Substitutions in a minibinder against a Bacteroidota GNAT acetyltransferase

A tyrosine on one helix, close to the N-terminal strand, marked the binding site on the target, an acetyltransferase (GNAT) family protein from Bacteroidota. All structures and outcomes described here came from computer prediction, and none was measured experimentally.

Target sequence: MNYTIKDISATEAYTVRHPVLRNGKPIDSCIFDGDNLSSTFHLGVFIDNKLVGVCSFFKCNHQLLTEEFQYQLRGMAVLNTYQNKGLGNVILNYGETLLKEKNMNVIWCNAREKALNFYKKMGYKIIGEPFNIKDIGLHYVMWKKL

Starting 73-residue binder: MKLKLKNFLDVIEKGKEILKEKGKEPKEVYIPELKMKDGKQIAKIKYIDKDGKERKLNAILYEDGTLKLEFLN

The two are predicted to dock like this:
């Protein structure tokens, strides 16, 4: 499968973030605090010049992790017809590589229960207790040393 | 030489090793784009050389594990 991965704008990320994560809600519901900070970056995977998958990386430390240089992964989304083809794996692997080149220590995310196997296969581990997000469900903090 | 490189990180790490062996002294390495095309991984790599100039290359990993560097400047 041919694909291209590169930096994208926050506005571009919304075109995938919204239909996948906020379907049926106002477009501004997919805007995250910090989307436009200079330390934030967004990645897109393209098939035939179409943006089909996205994820975003925020400089943010989690209280349960002791490393100084951490990033939070948010907004992992792949368009429904492009799911289960390994595109989430390759975009996340690319982002982790970029963070390694920036000398970051740890990446972490708030993972939905249904995504646990995806992150475990990518080498992430659970820390702390599960928690519930209203109207979304059970979540886990998952992390990986870079 | 034929190498078994399996992922994007290996392409970058091996590319950096080759640059050092060629005396390029790469600093501030940046990878703005990765492509998978026809079974090949193609990473665009930028770095700052010893004289402070930005250099650009493509690192191409073929299916047989061969890594080729194409210097653009």
């Amino acid at each position: 499968m041919n694909y291209t991965i590169k930096d994208i704008s926050a506005t571009e990320a919304y075109t995938v973030r919204h239909p996948v994560l906020r379907n049926g809600k106002p477009i501004d519901s997919c805007i995250f605090d910090g989307d436009n900070l200079s330390s934030t970056f967004h990645l897109g995977v393209f098939i035939d010049n179409k943006l089909v998958g996205v994820c975003s990386f925020f400089k943010c430390n989690h209280q349960l992790l002791t490393e100084e240089f951490q990033y939070q992964l948010r907004g992992m989304a792949v368009l429904n017809t492009y799911q289960n083809k390994g595109l989430g794996n390759v975009i996340l692997n690319y982002g982790e590589t970029l963070l390694k080149e920036k000398n970051m220590n740890v990446i972490w995310c708030n993972a939905r229960e249904k995504a646990l196997n995806f992150y475990k296969k990518m080498g992430y581990k659970i820390i702390g207790e599960p928690f519930n997000i209203k109207d979304i469900g059970l979540h886990y903090v998952m992390w990986k040393k870079l | 030489m034929k190498l078994k490189l399996k992922n994007f990180l290996d392409v970058i790490e091996k590319g950096k090793e080759i640059l050092k062996e060629k005396g390029k002294e790469p600093k501030e390495v940046y990878i703005p784009e990765l492509k998978m095309k026809d079974g090949k991984q193609i990473a665009k790599i930028k770095y700052i050389d010893k004289d402070g100039k930005e250099r650009k290359l493509n690192a191409i990993l073929y299916e047989d594990g061969t890594l080729k560097l194409e210097f653009l400047n």

That tyrosine, Y94, was contacted by binder residues F8, I31, E33 and L34. The binder's first strand paired with target Y3 and I5, while its first helix lay against target T97 and E101. Each variant carried one substitution in the binder and was compared with the running best, initially the starting design.

1. D38→V replaced a loop aspartate that hydrogen-bonded to target N2 through both backbone and side chain. Predicted binding was greatly reduced. The variant could not be placed reliably on the target, so its contacts were unknown. Valine has no polar side-chain group, and losing that link to the asparagine may have loosened this end of the interface.

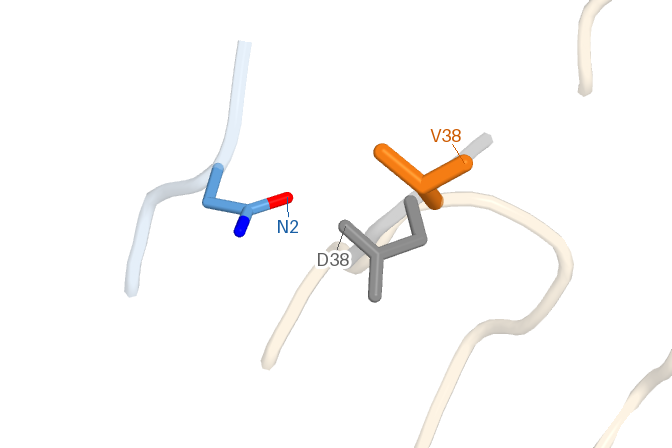
D38→V beside target N2, with the old side chain in gray, the new one in orange and target residues in blue. Each close-up shows one of several predicted models, with close polar atoms joined by dashes; some don't hold up in repeat predictions, and the text doesn't count them.

2. E33→N shortened a first-strand residue that lay against target T4 and K6 and made a backbone hydrogen bond to target Y94. The substitution was predicted to weaken binding severely, and no dependable binding arrangement emerged. Asparagine lacks glutamate's reach and charge and is less suited to strands, any of which could have mattered.

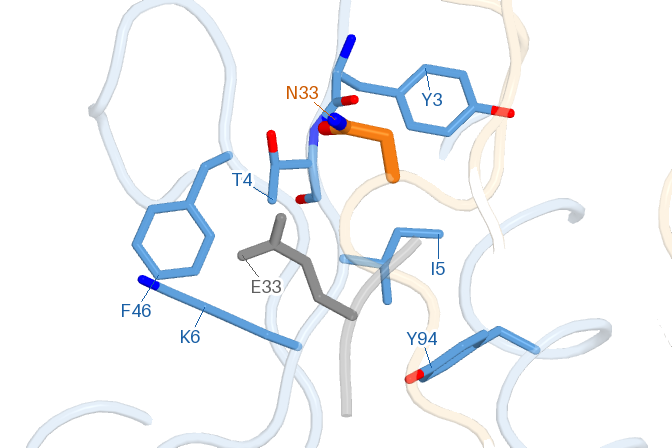
E33→N, with the variant laid onto the earlier design's pose, near target T4, K6 and Y94.

3. P32→K exchanged a first-strand proline that only grazed target I5, K6, D7 and Y94. Predicted binding improved, and this variant became the running best. The lysine merely brushed target K6 and Y94, and binder I31 lost its backbone hydrogen bond to Y94, so the contacts did not explain the gain. Removing proline's rigid ring may have let the strand settle more comfortably.

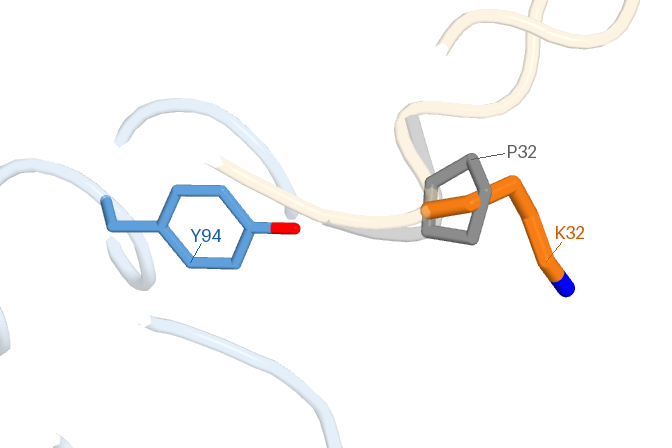
P32→K near target Y94.

4. M36→G removed a first-strand side chain that rested on target Y3, with which the residue also shared a backbone-to-backbone hydrogen bond. Predicted binding was reduced. The backbone bond survived, but the packing was lost, as was that of binder E33 on target T4. Binder K37 gained contact with target N2, and binder Q41 a hydrogen bond to Y3. These apparently did not offset an uncovered aromatic ring and a more flexible strand.

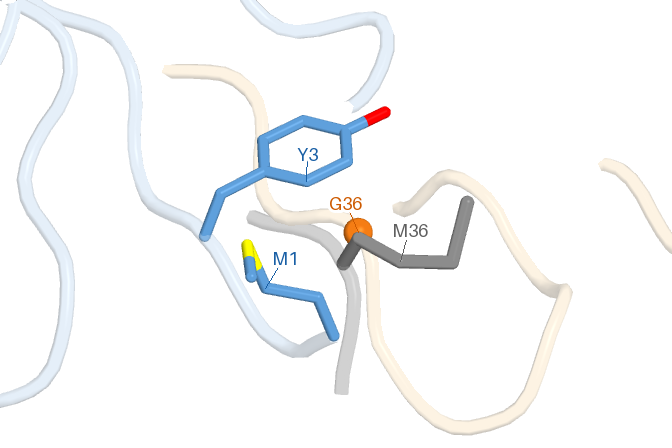
M36→G with target M1 and Y3.

5. D38→V was tested on the design carrying K32, where the aspartate still made both hydrogen bonds to target N2. A large reduction in predicted binding followed. Valine kept the backbone bond alone, which suggested that the side-chain bond was an important part of this loop's hold.

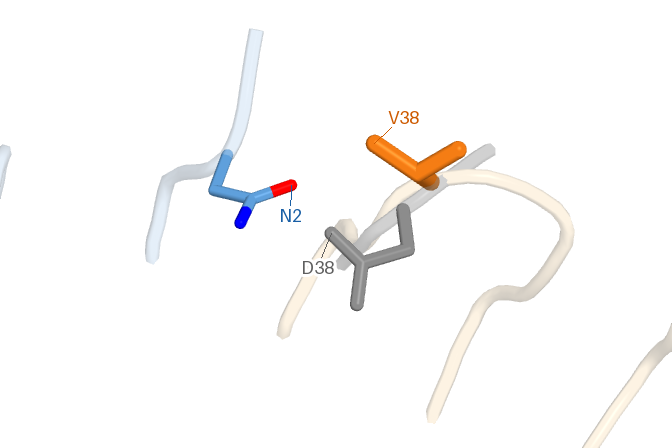
D38→V next to target N2.

6. K35→Q removed the charge from a first-strand residue that had only slight contact with target Y3 and T4. Predicted binding was essentially unchanged, and lysine was retained. Glutamine packed on T4 without evident benefit, so a flexible polar side chain seemed adequate, charged or not.

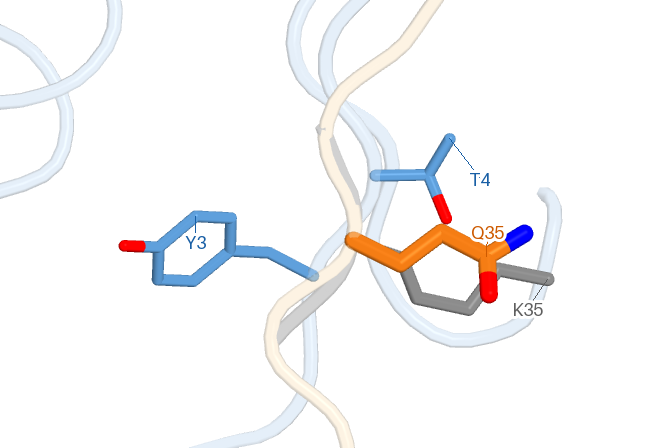
K35→Q alongside target Y3 and T4.

7. M1→Y altered the binder's N-terminal residue, which lay against target G86. Predicted binding stayed about the same, and the substitution was not carried forward. Tyrosine found no stable partner on the target, implying that the methionine's contact had contributed little.

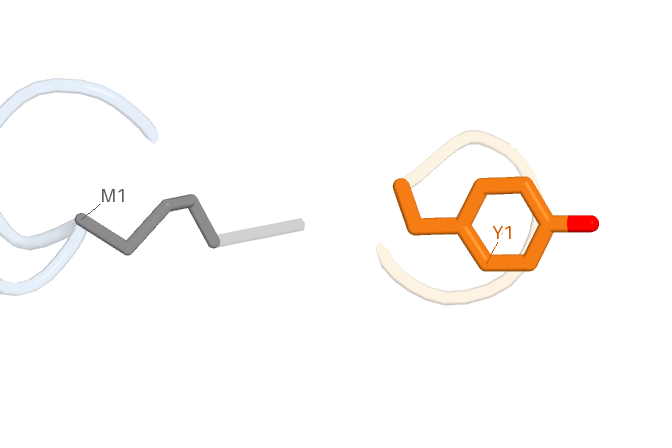
M1→Y, with the old binder laid onto the new pose and no target residue close enough to draw.

8. F8→R put a charged side chain in place of a first-helix ring that packed on target Y94 and T97. This was predicted to weaken binding. Arginine lay against target V90 instead. Binder L5 and L9 gained contacts with target M122 and N93, respectively, and binder I31 regained its backbone bond to Y94. The interface appeared to shift without making up for the lost aromatic packing.

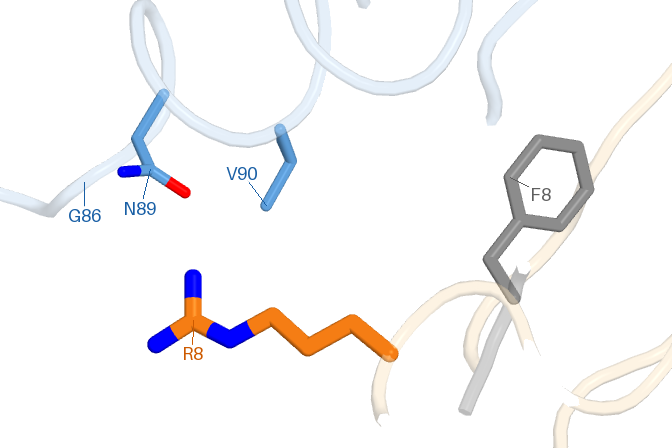
F8→R, with the old binder laid onto the new pose, near target G86, N89 and V90.

9. D38→T placed a hydroxyl-bearing residue where aspartate made its two hydrogen bonds to target N2. Predicted binding was reduced, though less drastically than with valine. Only the backbone bond remained. Threonine's polarity may have suited the loop better than valine did, but it did not reproduce the carboxylate's interaction.

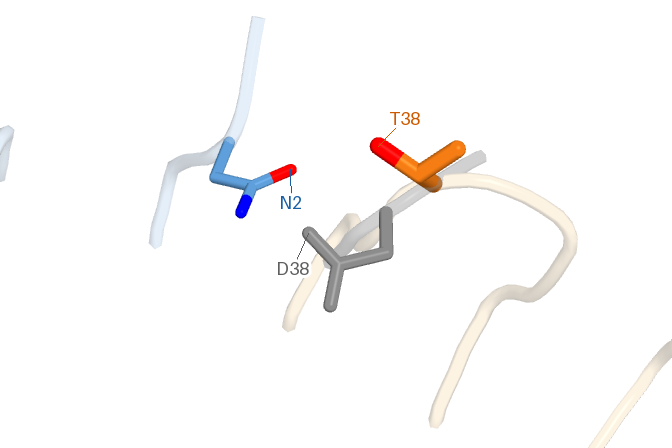
D38→T facing target N2.

10. I12→N made a first-helix position polar where isoleucine had lightly touched target T97 and E101. The variant showed reduced predicted binding. Asparagine hydrogen-bonded to E101 and binder L9 packed on T97, but binder I31 lost contact with target L98. Isoleucine may have supported the neighboring hydrophobic packing, a role that a new hydrogen bond could not fill.

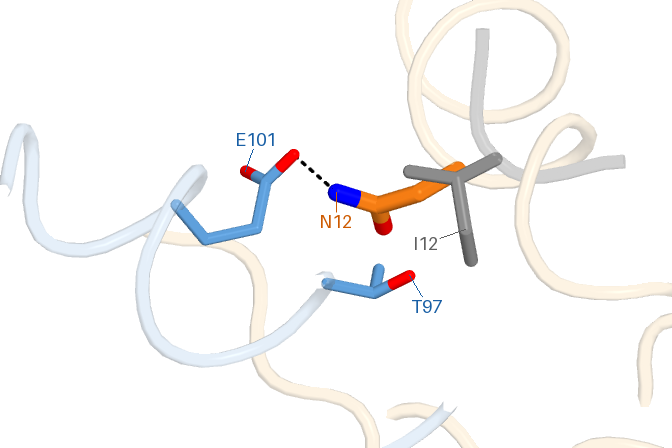
I12→N with target T97 and E101.

11. I31→M lengthened a first-strand side chain that sat against target Y94 and L98. Predicted binding was reduced. Methionine kept both contacts and reached target T97, which binder L9 now packed against too. The added contacts did not account for the result, but a flexible chain may have fitted less firmly than the β-branched isoleucine.

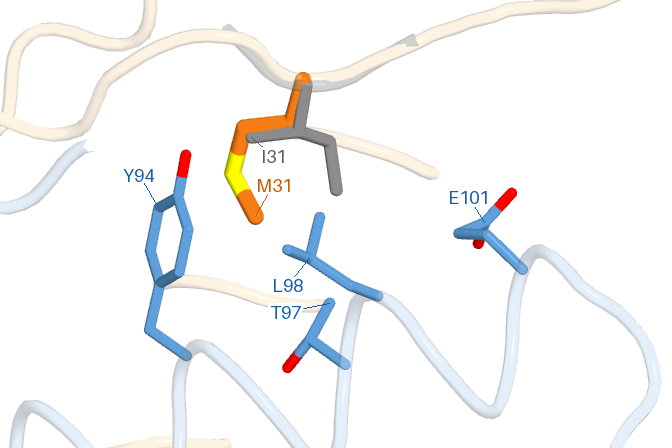
I31→M among target Y94, T97, L98 and E101.

12. L9→Y introduced an aromatic ring on the first helix, where leucine made only glancing contact with target T97 and K100. The substitution was predicted to strengthen binding and joined K32 in the running best. Tyrosine packed on both residues and made a backbone hydrogen bond to T97, while binder L34 gained packing on target I5. The broad ring probably covered the threonine and the lysine's aliphatic stem more fully than leucine had.

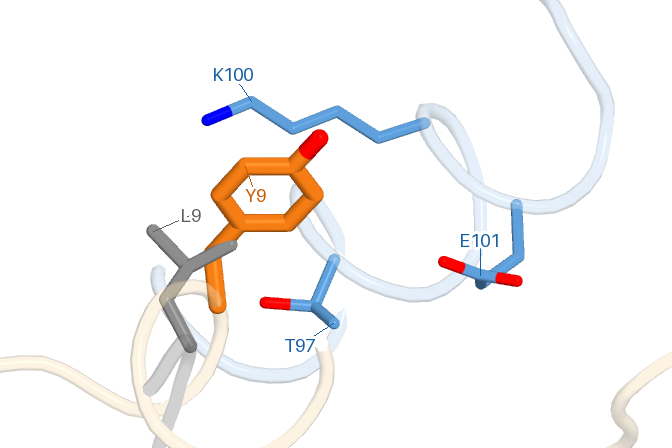
L9→Y near target T97, K100 and E101.

13. K35→F placed a large hydrophobic group where lysine skimmed target Y3 and T4. Predicted binding fell sharply. Phenylalanine packed on T4, and binder D38 lost its side-chain hydrogen bond to target N2. Because glutamine had contacted T4 harmlessly, the likelier problem was the rigid ring disturbing the nearby loop.

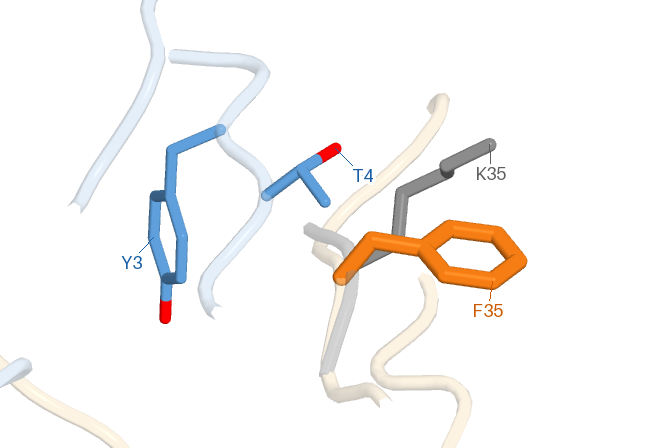
K35→F beside target Y3 and T4.

14. L57→A trimmed a third-strand residue that had no persistent contact with the target. Predicted binding was reduced. Alanine made no such contact either, so the effect was presumably indirect, perhaps through poorer packing within the binder.

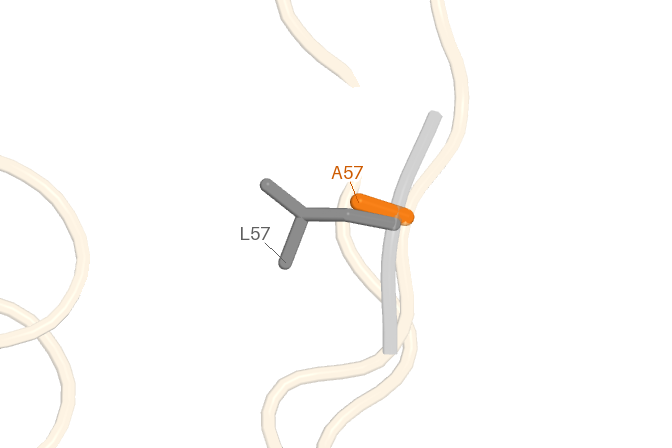
L57→A, with no target residue near enough to be shown.

15. I31→L moved the branch point of the side chain that packed on target Y94 and L98. The change was predicted to weaken binding. Leucine retained both contacts, but binder L34 no longer packed on target I5. Together with the methionine result, this suggested that isoleucine's shape and preference for strands mattered beyond hydrophobicity alone.

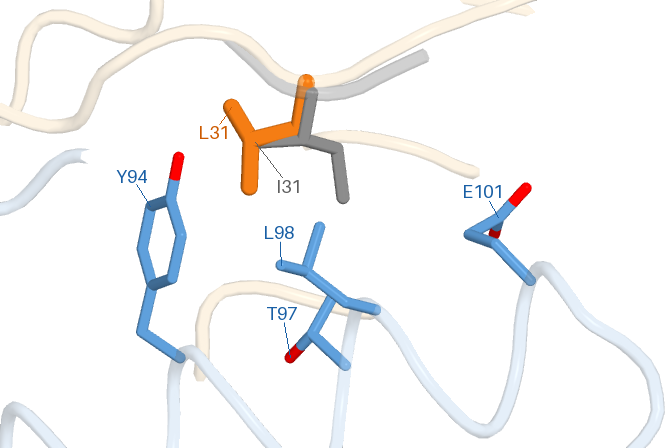
I31→L with target Y94, T97, L98 and E101.

16. F8→A removed the ring from a residue that packed on target Y94 and T97 and, in the running best, made a backbone hydrogen bond to target N93. Predicted binding was greatly reduced. Alanine scarcely reached N93 and T97. Binder I31 gained contact with target E101, while binder L34 lost its packing on target I5. As with arginine, leaving Y94 without its aromatic partner was the probable cause.

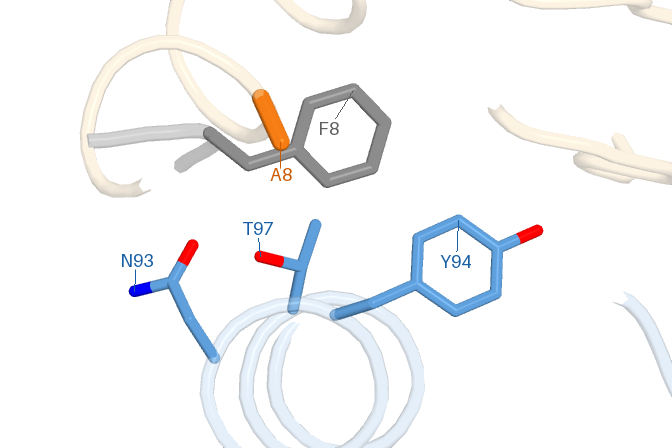
F8→A near target N93, Y94 and T97.

17. I12→F enlarged the first-helix residue at the fringe of target T97 and E101. The variant was predicted to bind far more weakly. Phenylalanine packed on both residues, so closer contact was not enough. The ring may have crowded the space between the helices, which, given the asparagine result, seemed to suit a medium-sized hydrophobic residue.

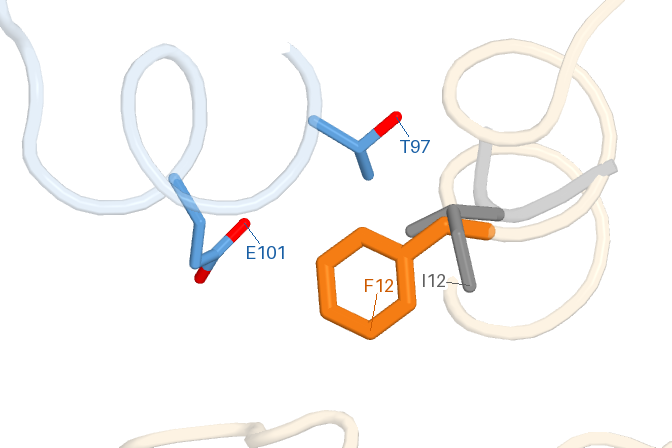
I12→F against target T97 and E101.

18. L67→I swapped isomers at a fourth-strand position that lacked steady contact with the target. Predicted binding was reduced. Isoleucine also stayed clear of the target, so the interface offered no explanation, although the binder's internal packing may have changed.

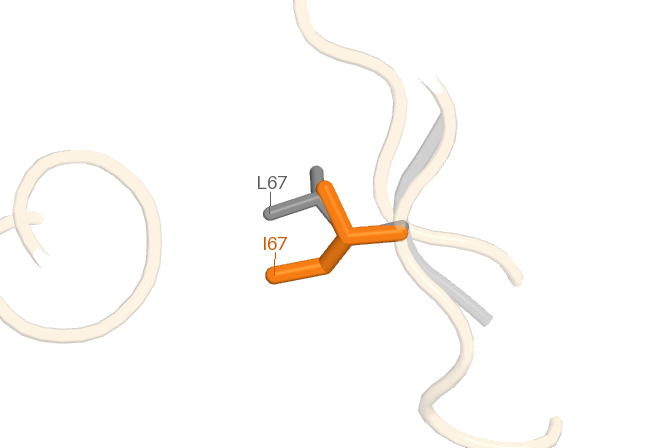
L67→I, with no target residue within drawing range.

The best design overall carried P32→K + L9→Y. Its predicted binding was greatly improved over that of the starting design, and its interface was modelled with confidence.

Final binder: MKLKLKNFYDVIEKGKEILKEKGKEPKEVYIKELKMKDGKQIAKIKYIDKDGKERKLNAILYEDGTLKLEFLN

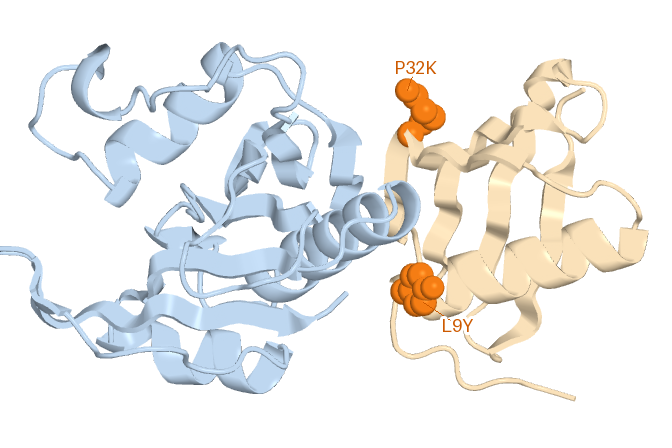
The final complex, with the target in pale blue, the binder in pale orange and the side chains that differ from the start as orange spheres.

Along the target helix, the predictions favored aromatic residues at binder positions 8 and 9, with phenylalanine on target Y94 and T97 and tyrosine on T97 and K100. Isoleucine was preferred at position 31, against target Y94 and L98, and at position 12. Binder L34 also packed on Y94, and binder K16 formed a salt bridge with target E101, but neither was varied.

Along the target's N-terminal segment, the predictions favored backbone pairing of binder positions 34 and 36 with I5 and Y3, a methionine at 36 covering Y3, and an aspartate at 38 hydrogen-bonding to N2. Lysine was preferred to proline at 32, glutamate to asparagine at 33, and a flexible polar residue at 35. The changes to avoid, according to the predictions, were removing the ring at 8 or the carboxylate at 38, placing phenylalanine at 12 or 35, and disturbing leucines 57 and 67 away from the interface.